# A minibinder against a Brumimicrobium DUF2141 protein

Target, a DUF2141 domain-containing protein from Brumimicrobium: MFGQEKSATLIIEVVGMRNNTGKIIGSVFNSKSGFPGTPNLAKYLVEQEITNNSSRIKIENVPFGNYGVSLVHDENSNQRLDTNFIGIPKEGIGMSNNAEGSFGPPSFEEASFEFSKKAQTIQIRIKYY

Starting binder, 94 residues: EDFFNKPTKELKEKAKKLFEELKEKGLLPEKPIFFFDENGNIIVVYNFDADDEEMEKQVKEFEKRKEQYKKLMKKYGVKYVVLMRNGEPVGLIQ

The site is mostly loops. On the target, Phe103 meets the binder's first helix and strand, Ile86, Ile88 and Tyr129 meet its strands, and a patch around Leu81, Ile93 and Met95 meets its N-terminal loop. All structures and binding effects here are computed, not measured. Each mutant is compared with the reference, the best design so far.

## The binder's loops and neighboring strands

The first mutant pairs F4E with G87D. Binder Phe4 rests on target Pro36, Gly37, Leu81, Ile93, Met95 and Pro105, while binder Gly87 shares a backbone hydrogen bond with target Tyr129. The predicted effect on binding is strongly detrimental, and no reliable pose emerges. A charge in the nonpolar patch or a side chain at the glycine could be responsible.

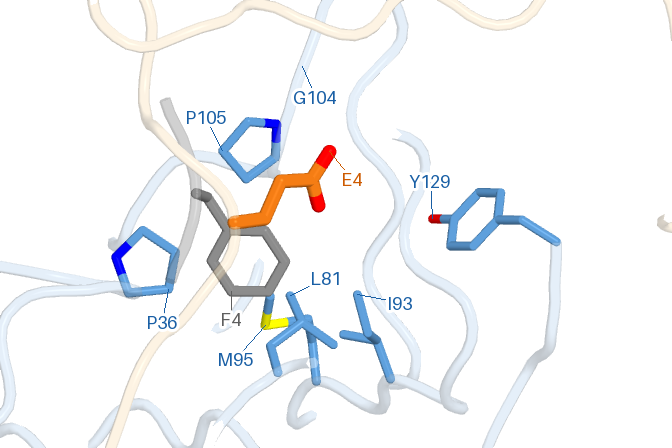
F4E, old side chain gray and new orange, with target residues in blue, including Leu81, Ile93 and Met95. Throughout, dashed lines are the polar contacts of just the one model drawn; the description keeps to bonds found in a majority of the models.

Next come D2I and N47K. Binder Asp2 touches target Gly37 and hydrogen-bonds to Thr38; binder Asn47 lies against target Tyr129. The pair improves predicted affinity and becomes the reference. Ile2 now meets target Gly87, and Lys47 keeps the Tyr129 contact while hydrogen-bonding to the backbone of target Tyr128. Binder Phe3 trades target Gly37 and Arg80 for Pro89. Either the shifted loop or lysine's longer reach may help.

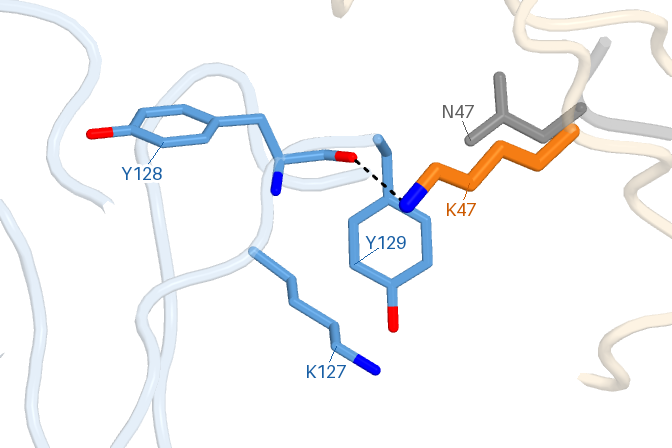
N47K beside target Lys127, Tyr128 and Tyr129.

A15S and N86H change binder Ala15, which sits against target Phe103, and binder Asn86, whose backbone bonds to that of target Tyr129. The mutant is predicted to bind about as before and is not kept. Ser15 is small and preserves its contact. His86 only grazes target Arg18 and Tyr129, at no evident net cost.

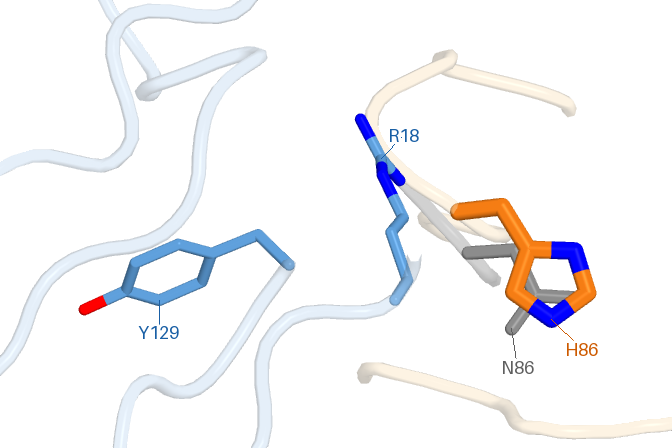
N86H with target Arg18 and Tyr129.

E1Q and P7E both fall in the N-terminal loop. Binder Glu1 brushes target Leu81 and Thr83, and binder Pro7 brushes target Phe103 and Gly104. Predicted affinity stands below that of the reference. Neither new residue holds a contact. Binder Phe4 leaves target Leu81 and binder Lys6 loses its bond to target Phe35, though new contacts form at target Pro105. Losing the rigid proline may loosen the loop, but the swaps are not separated.

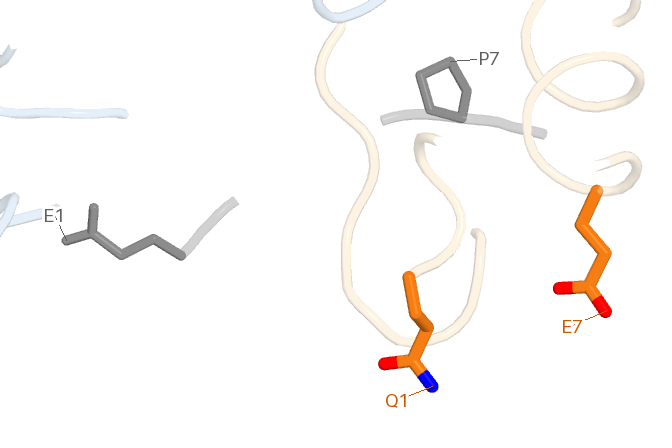
E1Q and P7E, with the old binder laid onto the new pose and no target residue near enough to draw.

F36T and N86M replace binder Phe36, on strand 1 against target Phe103 and Gly104, and the Asn86 that bonds to target Tyr129. The modelled outcome is an improvement, and both swaps carry forward. Met86 lies on target Tyr128 and makes a backbone hydrogen bond to Arg18. Target Phe103 stays with Thr36 but exchanges binder Lys12, Lys16 and Phe19 for Pro7 and Leu11, while binder Phe34 gains a backbone bond to target Ser102. The smaller threonine may let this target loop settle against the strand, though methionine's packing could matter as much.

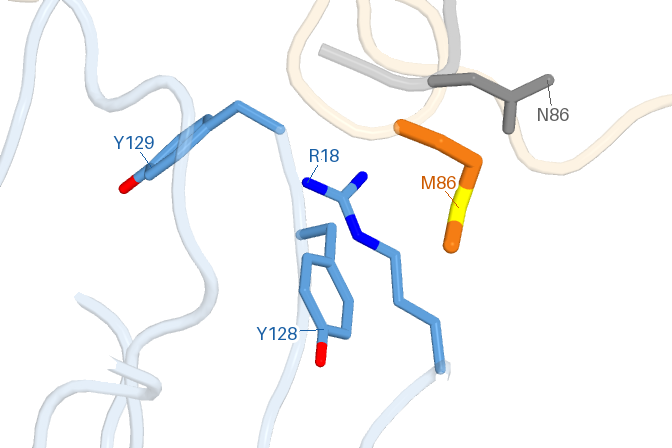
N86M with target Arg18, Tyr128 and Tyr129.

## Around target Phe103 and Ile88

F19K changes binder Phe19, a helix 1 residue that no longer has a lasting target contact. The predicted effect is strongly detrimental. Lys19 makes no steady contact either, but binder Leu11 and Thr36 both lose target Phe103. Phe19 probably supports the binder's own packing, which a charged side chain would disturb.

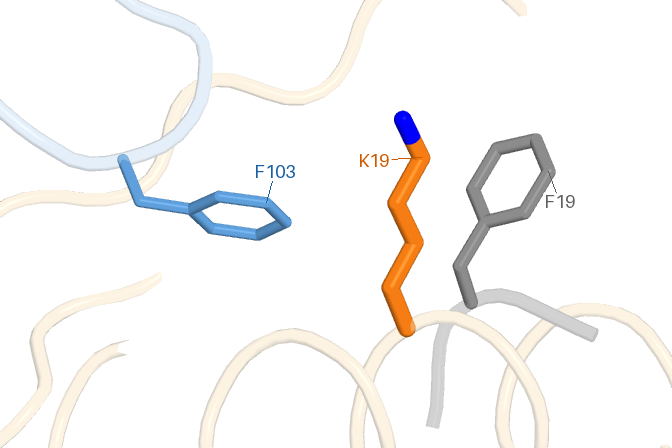
F19K and target Phe103.

F34W enlarges binder Phe34, which lies on target Phe103 and forms backbone hydrogen bonds with Ser102 and Gly104. The swap sharply weakens predicted affinity, leaving no dependable pose. The larger ring may not fit where the two backbones must approach closely.

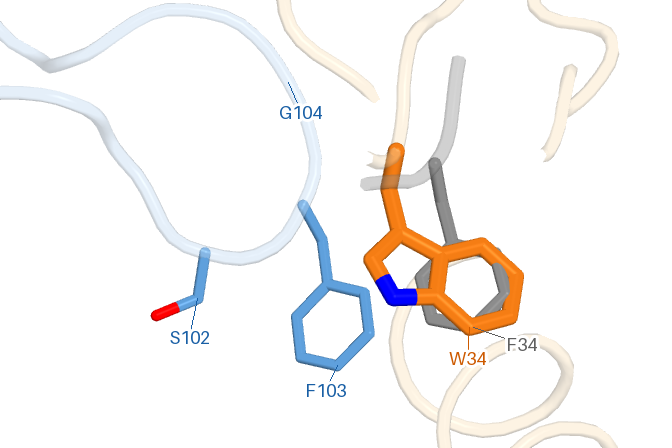
F34W with target Ser102, Phe103 and Gly104.

K6N and M84F alter binder Lys6, against target Pro105, and binder Met84, on strand 3 against target Ile88 and Tyr129. This mutant is expected to bind far less readily, and its placement is uncertain. A shorter side chain may miss Pro105, or a rigid ring may not fit methionine's space; the pair cannot say which.

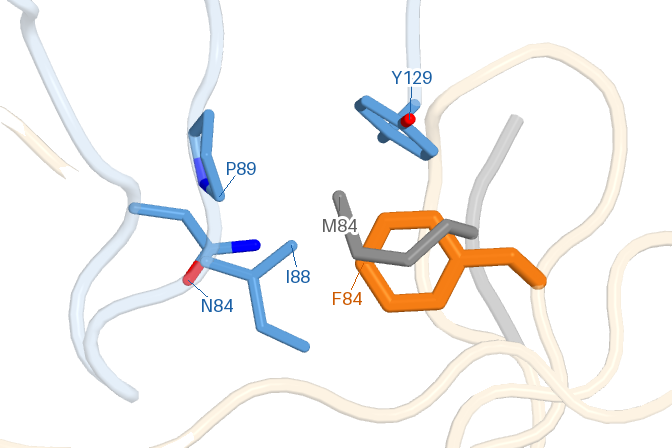
M84F with target Asn84, Ile88, Pro89 and Tyr129.

L11Q puts an amide in place of binder Leu11, on helix 1 against target Phe103. Predicted affinity falls far below that of the reference. Gln11 still touches Phe103. Farther off, binder Phe3 loses target Tyr129, and Phe4 moves from target Pro36 and Gly37 to Pro89 and Pro105. The N-terminal loop shifts, but the local contacts do not explain why.

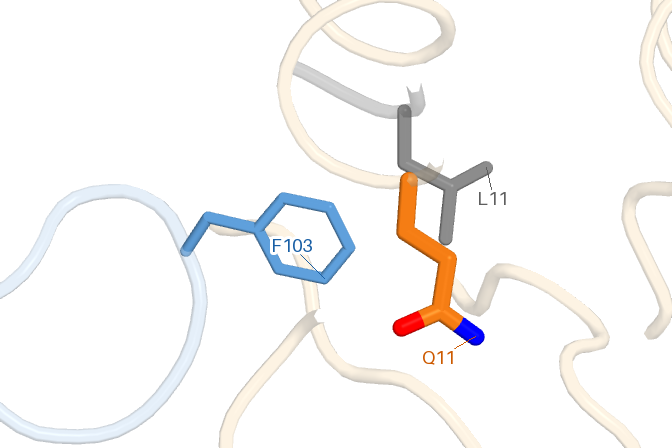
L11Q against target Phe103.

## The binder's sheet

P89L changes binder Pro89, on strand 4, which only skims target Asn84. The computed outcome is an improvement, and this mutant becomes the reference. Leu89 lies against target Ile86 and binder Val82 gains target Ile88, although binder Leu92 leaves target Phe85. Leucine likely suits these aliphatic neighbors, and it also restores a backbone NH to the strand.

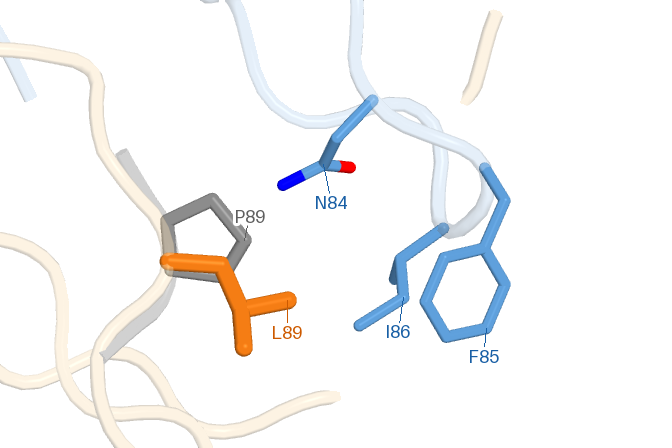
P89L with target Asn84, Phe85 and Ile86.

M84F now appears alone, with binder Met84 still against target Ile88 and Tyr129. The predicted effect is strongly detrimental, again without a trustworthy pose. This swap is therefore enough for a large loss, perhaps because the space needs a flexible chain.

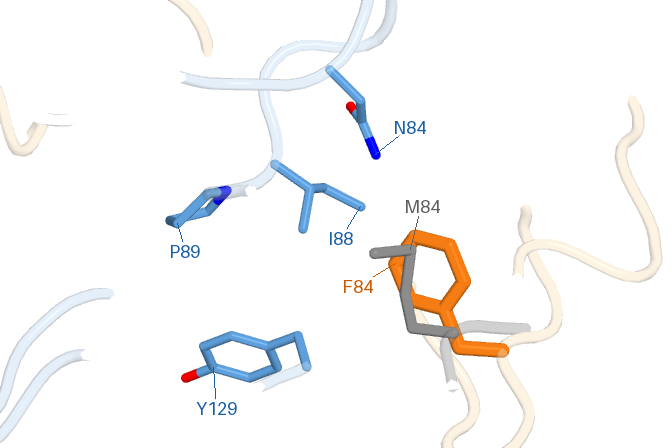
M84F alone, with target Asn84, Ile88, Pro89 and Tyr129.

L11Q returns with F35K. Binder Leu11 touches target Phe103, and binder Phe35 touches target Gly104 and Tyr129. Together the swaps greatly weaken predicted affinity. Gln11 has no stable contact, and binder Ile2 and Val82 lose target Ile86. Lys35 packs and hydrogen-bonds with target Tyr129. Since L11Q was already costly alone, the lysine's share is unknown.

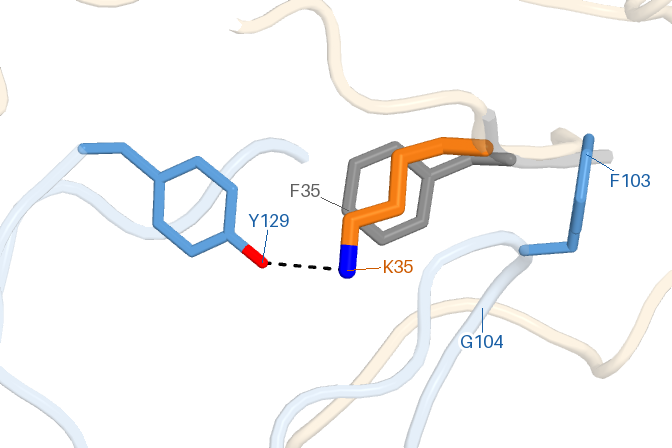
F35K with target Phe103, Gly104 and Tyr129.

I33K changes binder Ile33, on strand 1 against target Tyr129. The mutant is predicted to bind much as before, so the reference stays. Lys33 keeps Tyr129, touches target Ser102 and hydrogen-bonds to the backbone of target Glu100, Gly101 and Gly104. These bonds may only repay the cost of taking a charge out of water.

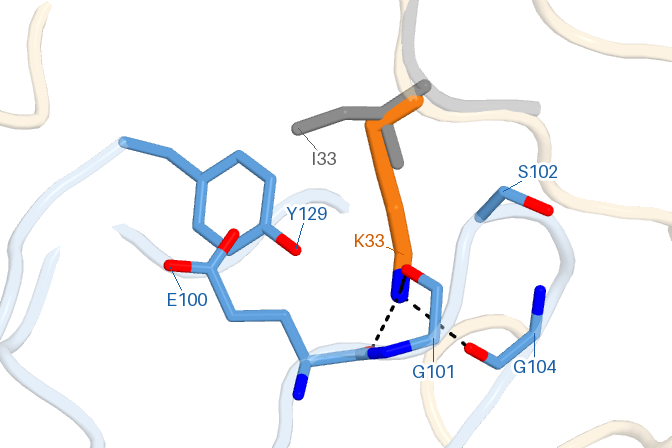
I33K with target Glu100, Gly101, Ser102, Gly104 and Tyr129.

## Binder contacts at target Ile86, Phe103 and Tyr129

I2D restores the starting residue in place of binder Ile2, which rests on target Ile86 and Gly87. Predicted affinity stands below that of the reference. Asp2 hardly reaches either, and binder Val82 loses target Ile86 and Ile88, despite new contacts for binder Phe35 and Leu89. This isolates a benefit of isoleucine, probably from nonpolar packing.

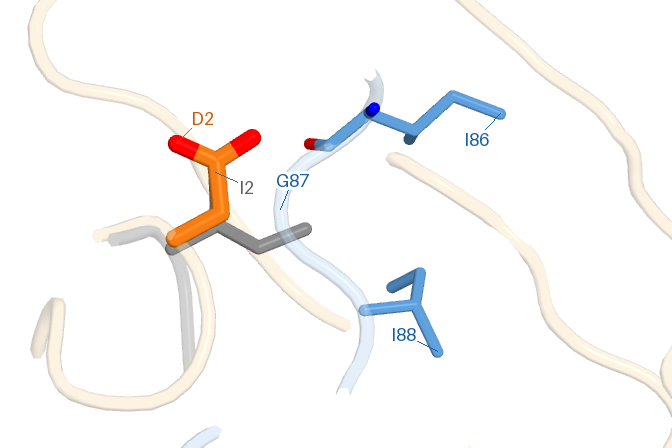
I2D with target Ile86, Gly87 and Ile88.

L11D places a charge at binder Leu11, next to target Phe103. The modelled outcome is essentially no change, and the swap is not kept. Asp11 maintains the contact. The position thus does not simply demand a hydrophobic residue, and the contacts leave unexplained why glutamine fared so differently on an earlier reference.

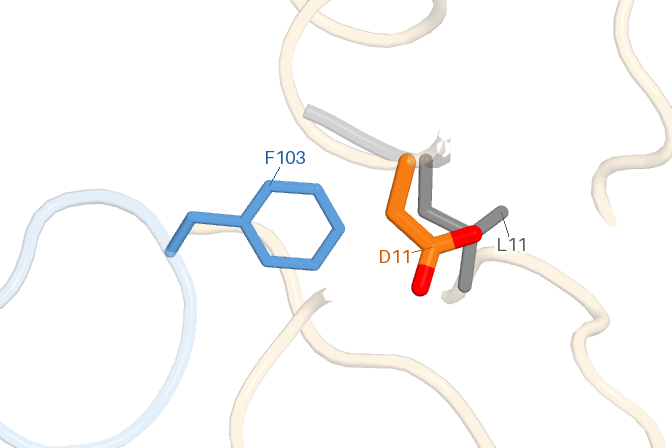
L11D against target Phe103.

K47M and G87V replace binder Lys47, which now forms a salt bridge with target Glu100 and lies on Tyr129, and binder Gly87, lightly touching target Arg18, Pro89, Lys90, Tyr128 and Tyr129. The predicted effect is strongly detrimental, with no convincing pose. Methionine cannot make the salt bridge, and valine may crowd or strain the loop; either could account for the loss.

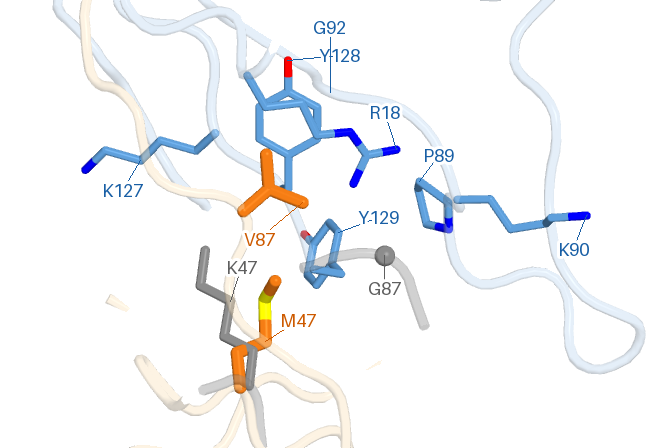
G87V and K47M laid onto the earlier design's pose, with target residues including Arg18, Lys90, Tyr128 and Tyr129.

## The resulting interface

The best design carries D2I, F36T, N47K, N86M and P89L. It has a confidently modelled interface and is predicted to bind far better than the start.

Final binder: EIFFNKPTKELKEKAKKLFEELKEKGLLPEKPIFFTDENGNIIVVYKFDADDEEMEKQVKEFEKRKEQYKKLMKKYGVKYVVLMRMGELVGLIQ

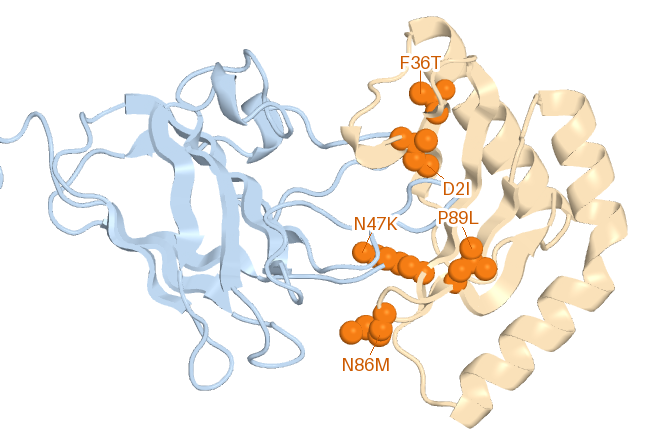
The final complex, target pale blue and binder pale orange, with side chains that differ from the start as orange spheres.

The predictions favor nonpolar cover for target Ile86 and Ile88, from binder Ile2, Val45, Tyr80, Val82, Met84 and Leu89. Single swaps support isoleucine at 2, methionine at 84 and leucine at 89. Binder Phe3 and Phe4 supply aromatic packing on the patch around target Leu81, Ile93 and Met95.

At target Ser102 to Gly104, they favor backbone pairing with binder Phe34, backed by Phe19 away from the contact surface. Near target Glu100, Tyr128 and Tyr129, they favor Lys47, Met86 and an unchanged Gly87, though these, like Thr36, are only tested in pairs.

The swaps to avoid on predicted binding are larger or stiffer rings at binder positions 34 and 84, lysine at 19, aspartate at 2 and glutamine at 11. Charge at 4 and side chains at 87 are suspect but never isolated. Lysine at 33 and aspartate at 11 are tolerated without predicted gain.